An arginine stands out on one strand of the target site, its long, charged side chain next to a hydrophobic patch of isoleucine, proline and leucines. Much of the remaining site is acidic. The target is a YD repeat-containing protein from Streptosporangiales, possibly a single domain of it, and the binder is an antibody Fv.

Target sequence: MPTYRIQPLEGSPRTVQALRFRSDDEHVYFEDRVQGSWQPVLELPLAEVQHVQRRLNETNGSWIWVTEPVRRMTL

Starting design: VH: QVQLVQSGAEVKKPGASVKVSCKASGYNVLLHTLNWMRQAPGQGLEWMGWIIPFFGTTKYADKFQGRVTFTLDTSISTAYMELSRLRSDDTAVYYCARKRPFSPELDYWGQGTLVTVSS VL: DVVMTQSPLSLPVTLGQPASISCRSSQSLLSRFGNNSLHWYLQKPGQSPQLLIYKASNRASGVPDRFSGSGSGTDFTLKISRVEAEDVGVYYCMQYLQNTTTFGQGTKLEIK

The two are predicted to dock like this:
């Protein structure tokens, strides 16, 4: 189960376990697959999320946080 | 199975404060944004704001900024709305409602709490 | 704040006739992805509001095809092609741009 770390605009980051995340123009969604359908684990307003990171385990037994793309901004 | 149960009706005098509770059951309260609305007698719905339980962050409609506070006690899965410096036009039924994932719909509503502010 | 203005506020309609409800916002509701963050709800007597139309023109699941939504930017319309007795209630337009919510004043639809 992937582990995500979510940084709010203010305050400390928090973690959630989910199979995937996605976003649209209003929210970030963290989802699991239950009985053949995607079910929400967590939904957050996009404007309240600074960034999302995914835990990546390395072969030496350590791990790092990799920043995931959350927003697609057109300039 | 999802339920939002609100505290009972209250009668208040102008200048007082009221604190309405909203107890969630049947789902993990941390995972869904909770909205607060009110509806004055014979009037339409008015959005007061939301709380994101996962972060404990809040957003208030401009009309209520400085008078309203949303809090959450996760140990008892209960959200609170406190409105201060009450006036007669704050007489309304107050609702909490859960945001449906993947939809703009508010899918579960509390039964409402009548707050009467006597002039 | 975004201000949502509905008209009419009271809408008596003869059974079987069409109805039309207008909603205007003080700011554009068109997102940077080309979607209008404007939604229509029906609050039937004694019930909580239920979603009819989302993103201006998409019918929610289970909503009859006599309901349709149109418009973009600041001006939106809900139409009912033939009003039925079960359509009685208060109709709200609602915006959800930038994680704030604003309802219109409501339009009370009645059978005359």
């Amino acid at each position: 189960m992937p582990t995500y770390r979510i940084q709010p605009l203010e305050g400390s980051p928090r973690t959630v376990q989910a199979l995937r995340f996605r976003s649209d123009d209003e929210h970030v969604y963290f989802e699991d697959r239950v009985q053949g359908s995607w079910q929400p684990v967590l939904e957050l307003p996009l404007a309240e999320v600074q960034h999302v990171q995914r835990r990546l385990n390395e072969t030496n037994g350590s791990w790092i946080w990799v920043t995931e793309p959350v927003r697609r901004m057109t300039l | 199975q999802v339920q939002l149960v609100q505290s009972g009706a209250e009668v208040k005098k102008p200048g007082a404060s009221v604190k309405v509770s909203c107890k969630a059951s049947g789902y993990n309260v941390l995972l869904h944004t909770l909205n607060w609305m009110r509806q004055a007698p014979g009037q339409g719905l008015e959005w007061m704001g939301w709380i994101i339980p996962f972060f404990g962050t809040t957003k208030y409609a401009d009309k209520f900024q400085g008078r309203v506070t949303f809090t959450l006690d996760t140990s008892i899965s209960t959200a609170y709305m406190e409105l201060s410096r009450l006036r007669s036009d704050d007489t309304a039924v107050y609702y909490c409602a859960r945001k449906r994932p993947f939809s703009p719909e508010l899918d579960y509503w509390g039964q409402g709490t009548l707050v009467t502010v006597s002039s | 704040d975004v201000v949502m203005t509905q008209s009419p506020l009271s809408l008596p309609v003869t059974l079987g006739q069409p109805a039309s409800i207008s909603c205007r916002s003080s700011q554009s509701l068109l997102s940077r992805f080309g979607n209008n963050s404007l939604h229509w709800y029906l609050q039937k007597p004694g019930q909580s509001p239920q979603l009819l139309i989302y993103k201006a023109s998409n019918r929610a699941s289970g909503v009859p095809d006599r309901f349709s939504g149109s418009g973009s930017g600041t001006d939106f319309t809900l139409k009912i092609s033939r009003v039925e007795a079960e359509d009685v209630g208060v109709y709200y337009c609602m915006q959800y741009l930038q994680n704030t919510t604003t309802f219109g004043q409501g339009t009370k639809l009645e059978i005359k």

The structures and binding effects are all computed, and only experiments could confirm them. Numbering runs sequentially along each chain; binder residues are marked heavy or light, and the rest belong to the target.

That arginine is R14. At the start, heavy F54 and F55 in CDR-H2 lie against it and the neighbouring patch. In CDR-H3, heavy K99 pairs with E43 and heavy F102 rests on Y29 and P40, while the light chain meets the acidic loop around D25 and E26.

The first variant, heavy F55→Y + light S37→D, is a far poorer predicted binder than the starting design. In the baseline, heavy F55 covers I6, P8, R14 and L44, and light S37 hydrogen-bonds to E26. The variant cannot be placed reliably, so its contacts are unknown. A hydroxyl in a greasy patch could be costly, as could a carboxylate facing a glutamate.

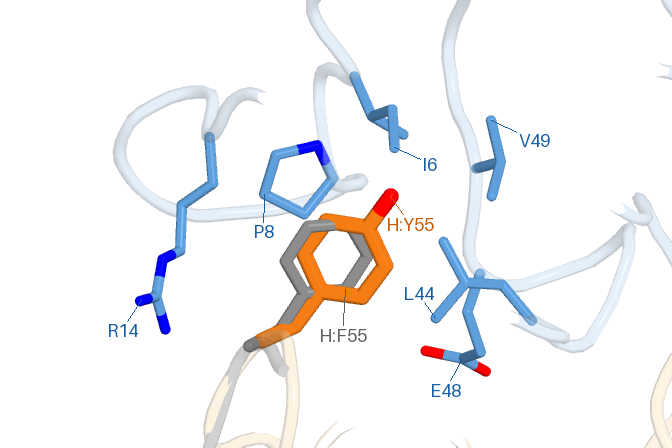
Heavy F55→Y is overlaid on the earlier pose near target I6, P8, R14 and L44, with the old side chain gray, the new one orange and target residues blue. In every panel, a dashed line is a polar contact in that particular model; the discussion ignores those that don't recur across predictions.

With heavy F55→V + heavy T57→V + light F33→Y, predicted affinity rises, and this becomes the baseline. Heavy V55 keeps P8 and L44 but gives up I6 and R14, and heavy V57 reaches E48 where the threonine had no lasting contact. Light F33 only leaned on D25, whereas the tyrosine hydrogen-bonds to D24 and the D25 backbone. The pose also shifts, bringing heavy F54 onto T15 and V16 and taking heavy W50 and I52 off E48. Both the added hydrogen bonds and the reseating may contribute.

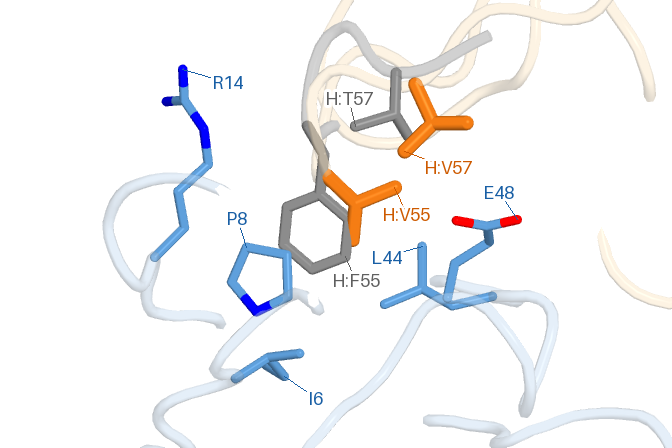
Heavy F55→V + heavy T57→V are shown with target I6, P8, R14, L44 and E48.

Heavy I52→Y + heavy V57→L + heavy F102→L comes out far behind in the prediction. The replaced residues touch P45, E48 and the surface around Y29, respectively, and no dependable pose emerges for their substitutes. Two larger side chains may crowd CDR-H2 against the target, but that cannot be separated from the CDR-H3 change.

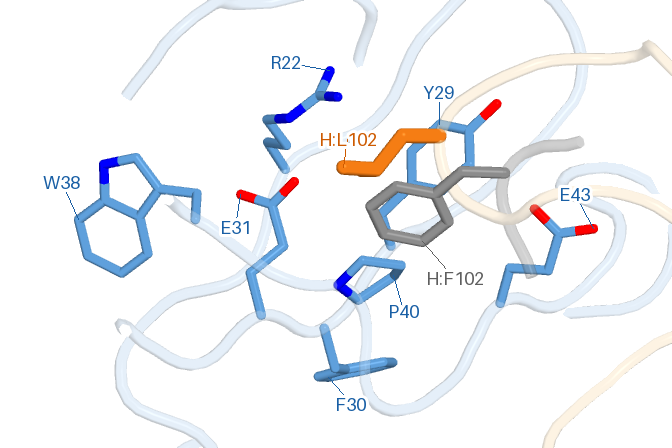
Heavy F102→L is shown among target R22, Y29, E31, P40 and E43.

Heavy V55→G + heavy P101→K is expected to hurt badly. Glycine removes the side chain covering P8 and L44, while lysine replaces a proline that just grazes P40, V41 and E43. Both changes should loosen their loops, which may be why the model finds no convincing placement.

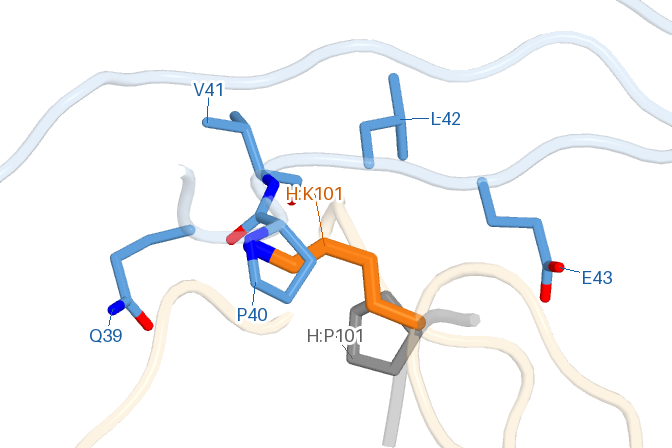
Heavy P101→K is superimposed on the earlier pose beside target Q39 through E43.

For heavy L31→I + heavy P53→S, predicted affinity falls sharply. Heavy L31 sits against L42, and heavy P53 only brushes R14. Such modest contacts hardly explain the loss, and the variant's pose is uncertain. The proline may help shape the turn carrying heavy F54.

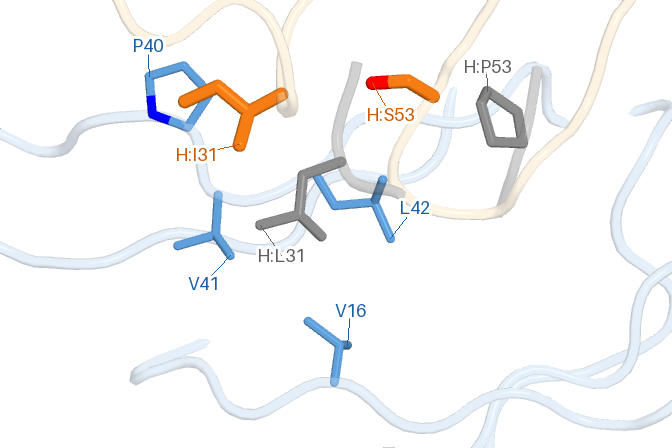
Heavy L31→I + heavy P53→S appear with target V16, P40, V41 and L42.

Heavy L30→E + heavy F102→V is inferior by the score, so the baseline stays. Heavy E30 turns a glancing contact with R14 into a salt bridge. Heavy V102 retains Y29 and P40 and makes a backbone hydrogen bond to E43, but loses the ring's packing against E31 and E43; heavy F54 also slips off T15. The new ion pair does not carry the variant, though which change costs it is unclear.

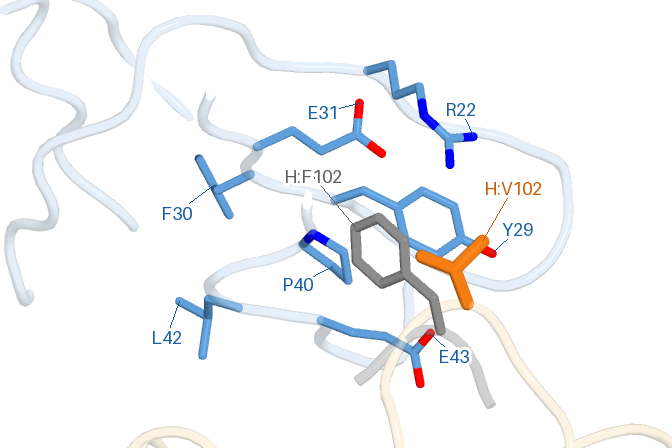
Heavy F102→V is drawn with target Y29, E31, P40 and E43.

Heavy I52→R + heavy V57→T comes out ahead in the prediction and is carried forward. Where the isoleucine touched only P45, heavy R52 extends along L44 and P45 and forms a salt bridge with E48. The restored heavy T57 now hydrogen-bonds to that same glutamate. This plausibly suits a hydrophobic surface ending in an acid: arginine offers both an aliphatic stem and a positive tip. Light Y33 meanwhile loses its bond to the D25 backbone.

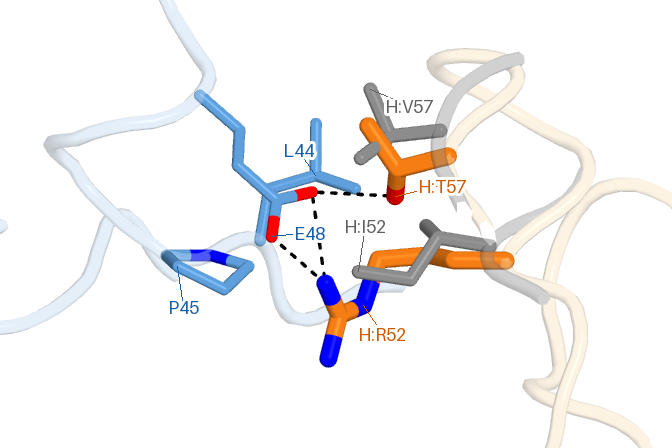
Heavy I52→R + heavy V57→T are shown beside target L44, P45 and E48.

Heavy G56→E + heavy P104→S is expected to help, and both changes enter the baseline. The glycine had no persistent contact, but heavy E56 forms a salt bridge with R14. Heavy position 104 makes no stable contact as either residue, and heavy R52 and F102 each lose some packing. The ion pair is the likeliest explanation, although an indirect effect of serine on CDR-H3 remains possible.

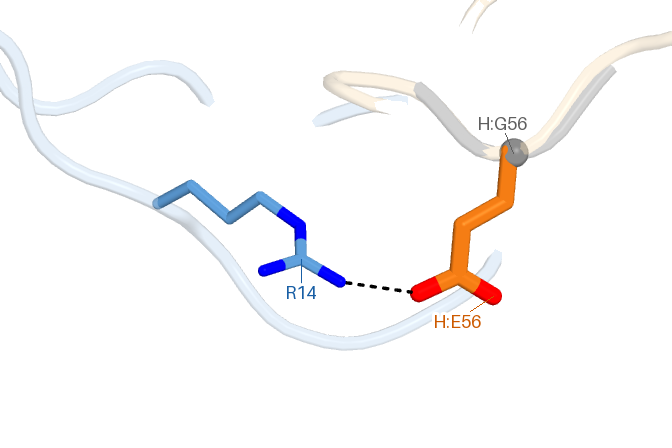
Heavy G56→E is shown with target R14.

Heavy L31→H + heavy R52→Y + heavy F54→I gives a much poorer predicted binder. In the baseline, heavy F54 spans I6, R14, T15, V16, L42 and L44, a spread that isoleucine probably cannot match. The variant also removes the positive partner of E48 and puts a more polar residue where heavy L31 met L42. Without a trustworthy pose, all three remain suspects.

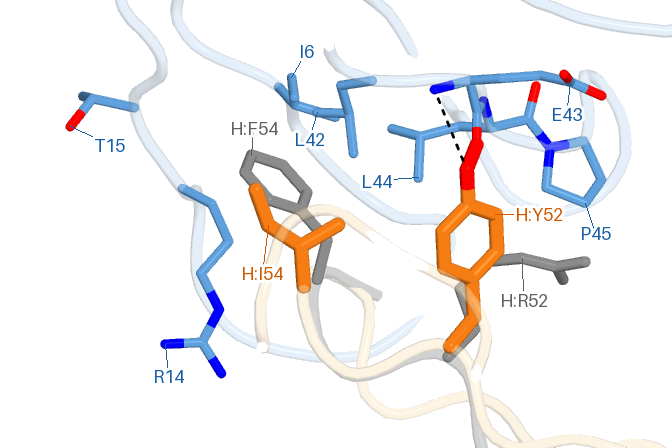
Heavy F54→I + heavy R52→Y appear with target I6, R14, L42, L44 and P45.

By the score, heavy F102→W + heavy S104→D + light R32→G is far inferior. The tryptophan keeps the old ring's contacts, adds W38 and Q39, and hydrogen-bonds to E31. However, light G32 forfeits the arginine's salt bridges with D25 and E26, and heavy P101 comes away from V41 and L42. Heavy D104 makes no lasting contact. Making the binder more negative against an acidic site may outweigh the extra packing.

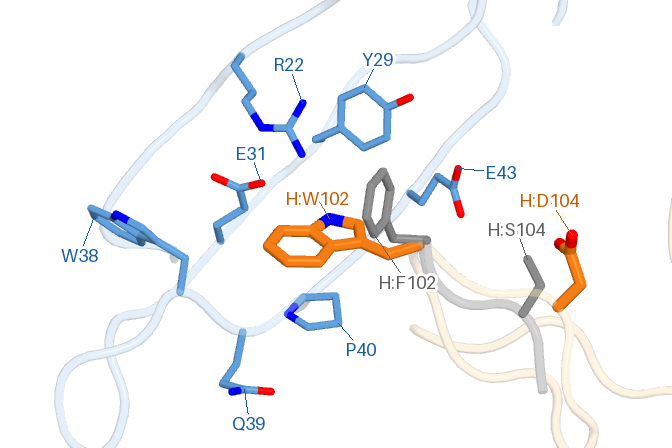
Heavy F102→W + heavy S104→D are drawn with target Y29, E31, W38, Q39 and P40.

Predicted affinity falls steeply with heavy F54→T + heavy T57→K + light Y33→D. The variant has no reliable pose, but the old contacts suggest reasons. Threonine is small for the patch under heavy F54, and lysine replaces the hydroxyl bonded to E48. Light Y33, which now hydrogen-bonds to R22 and D24, gives way to a negative charge beside the acidic loop.

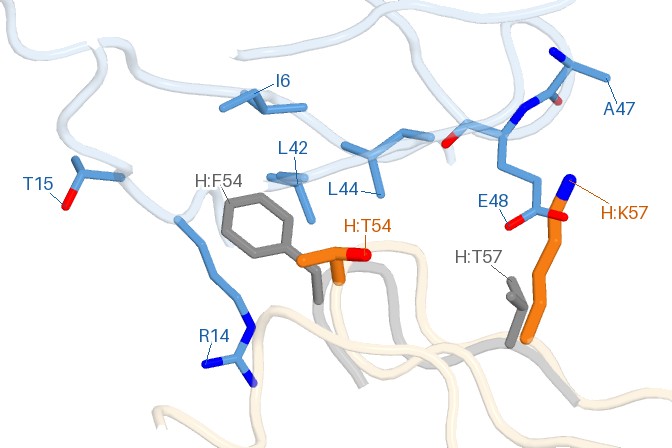
Heavy F54→T + heavy T57→K are overlaid on the earlier pose near target I6, R14, L42, L44 and E48.

Heavy R52→A + heavy F54→I + light R32→H lands far behind in the prediction. Heavy I54 keeps the backbone hydrogen bond to R14 and still touches L42 and L44, but no longer reaches I6, T15 or V16. Heavy A52 merely skims L44, and E48 loses both its salt bridge and its bond from heavy T57. Light H32 lies against M73 instead of pairing with D25 and E26. New contacts from heavy W50 and light N99 apparently cannot offset these losses.

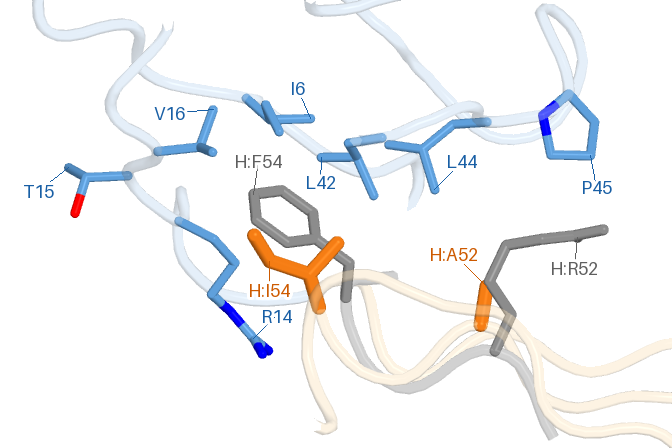
Heavy F54→I + heavy R52→A are shown with target I6, R14, T15, V16, L42, L44 and P45.

Heavy L31→V + heavy F54→M + heavy P101→M is expected to hurt severely. All three original residues touch L42, with heavy P101 also covering P40 and V41. The replacements are all hydrophobic, yet the model cannot settle on a pose, which suggests that shape matters here as well as greasiness.

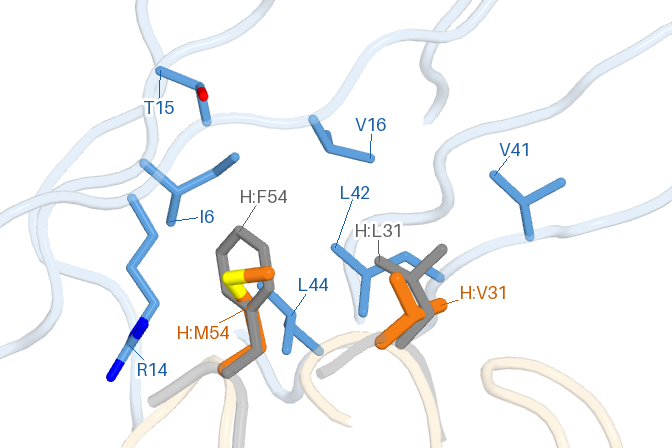
Heavy F54→M + heavy L31→V are superimposed on the earlier pose beside target I6, R14, V41, L42 and L44.

Heavy F102→G + light R32→K leaves predicted affinity about level, and the baseline is kept. Glycine loses the packing on Y29 and P40 but preserves the backbone hydrogen bond to E43. Lysine holds the salt bridge to D25 and lets go of E26. Unless the changes offset each other, the ring contributes less than its contacts suggest, and the earlier losses involving heavy position 102 may owe more to the accompanying changes.

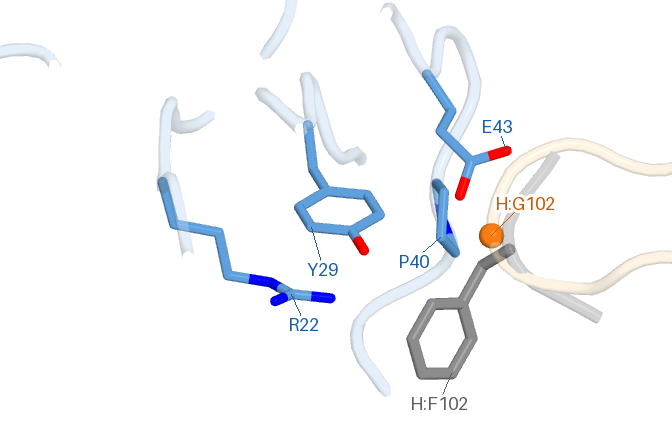
Heavy F102→G is shown with target R22, Y29, P40 and E43.

Heavy F54→E + heavy T57→R is a far poorer predicted binder. Charged residues replace the ring on the hydrophobic patch and the threonine bonded to E48. Although R14 and E48 offer opposite charges nearby, no credible pose results. Burying a carboxylate where the ring sat is a plausible cause.

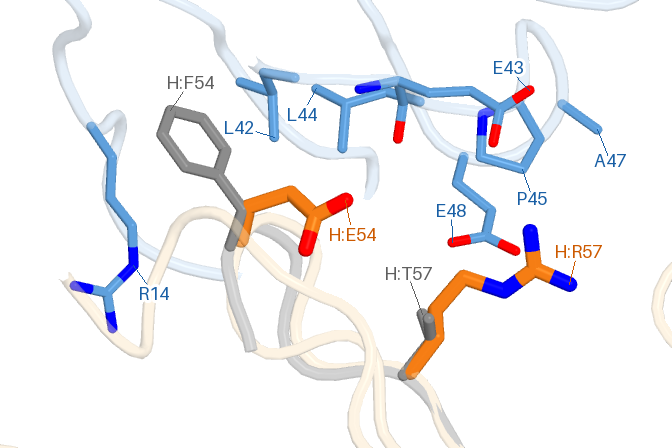
Heavy F54→E + heavy T57→R are drawn with target R14, L42, L44 and E48.

The best design overall is therefore the baseline carrying heavy I52→R + heavy F55→V + heavy G56→E + heavy P104→S + light F33→Y. It is a far better predicted binder than the start, and its interface is modelled with confidence.

Final design: VH: QVQLVQSGAEVKKPGASVKVSCKASGYNVLLHTLNWMRQAPGQGLEWMGWIRPFVETTKYADKFQGRVTFTLDTSISTAYMELSRLRSDDTAVYYCARKRPFSSELDYWGQGTLVTVSS VL: DVVMTQSPLSLPVTLGQPASISCRSSQSLLSRYGNNSLHWYLQKPGQSPQLLIYKASNRASGVPDRFSGSGSGTDFTLKISRVEAEDVGVYYCMQYLQNTTTFGQGTKLEIK

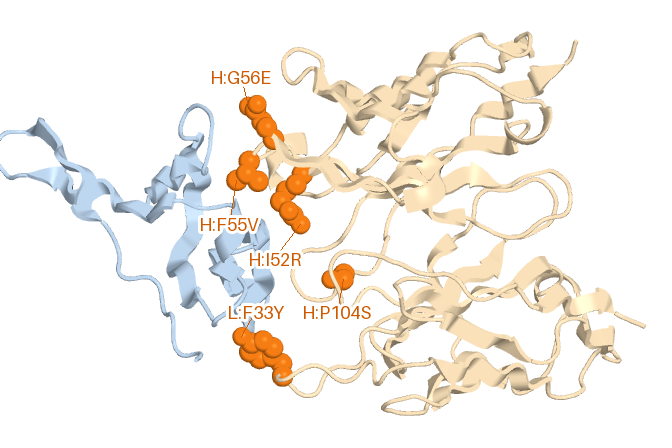
The final complex is shown with the target pale blue, the binder pale orange and side chains that differ from the start as orange spheres.

The predictions favor an interface centred on CDR-H2, with phenylalanine at heavy 54 across the hydrophobic patch and a compact valine at heavy 55. Every variant replacing heavy F54 falls far behind, though always alongside other changes. Around this core they favor complementary polar groups: heavy E56 for R14, heavy R52 and T57 for E48, and a positive residue at light 32 with tyrosine at light 33 for the acidic loop. Heavy L31 and P101 supply packing at L42 and appear worth keeping. Heavy K99 and R100 engage E43 and Q39 but are untested, while heavy 102 may need little beyond its backbone bond to E43. The predictions argue against small or charged residues at heavy 54, tyrosine or alanine at heavy 52, and acidic residues facing D24 through E26.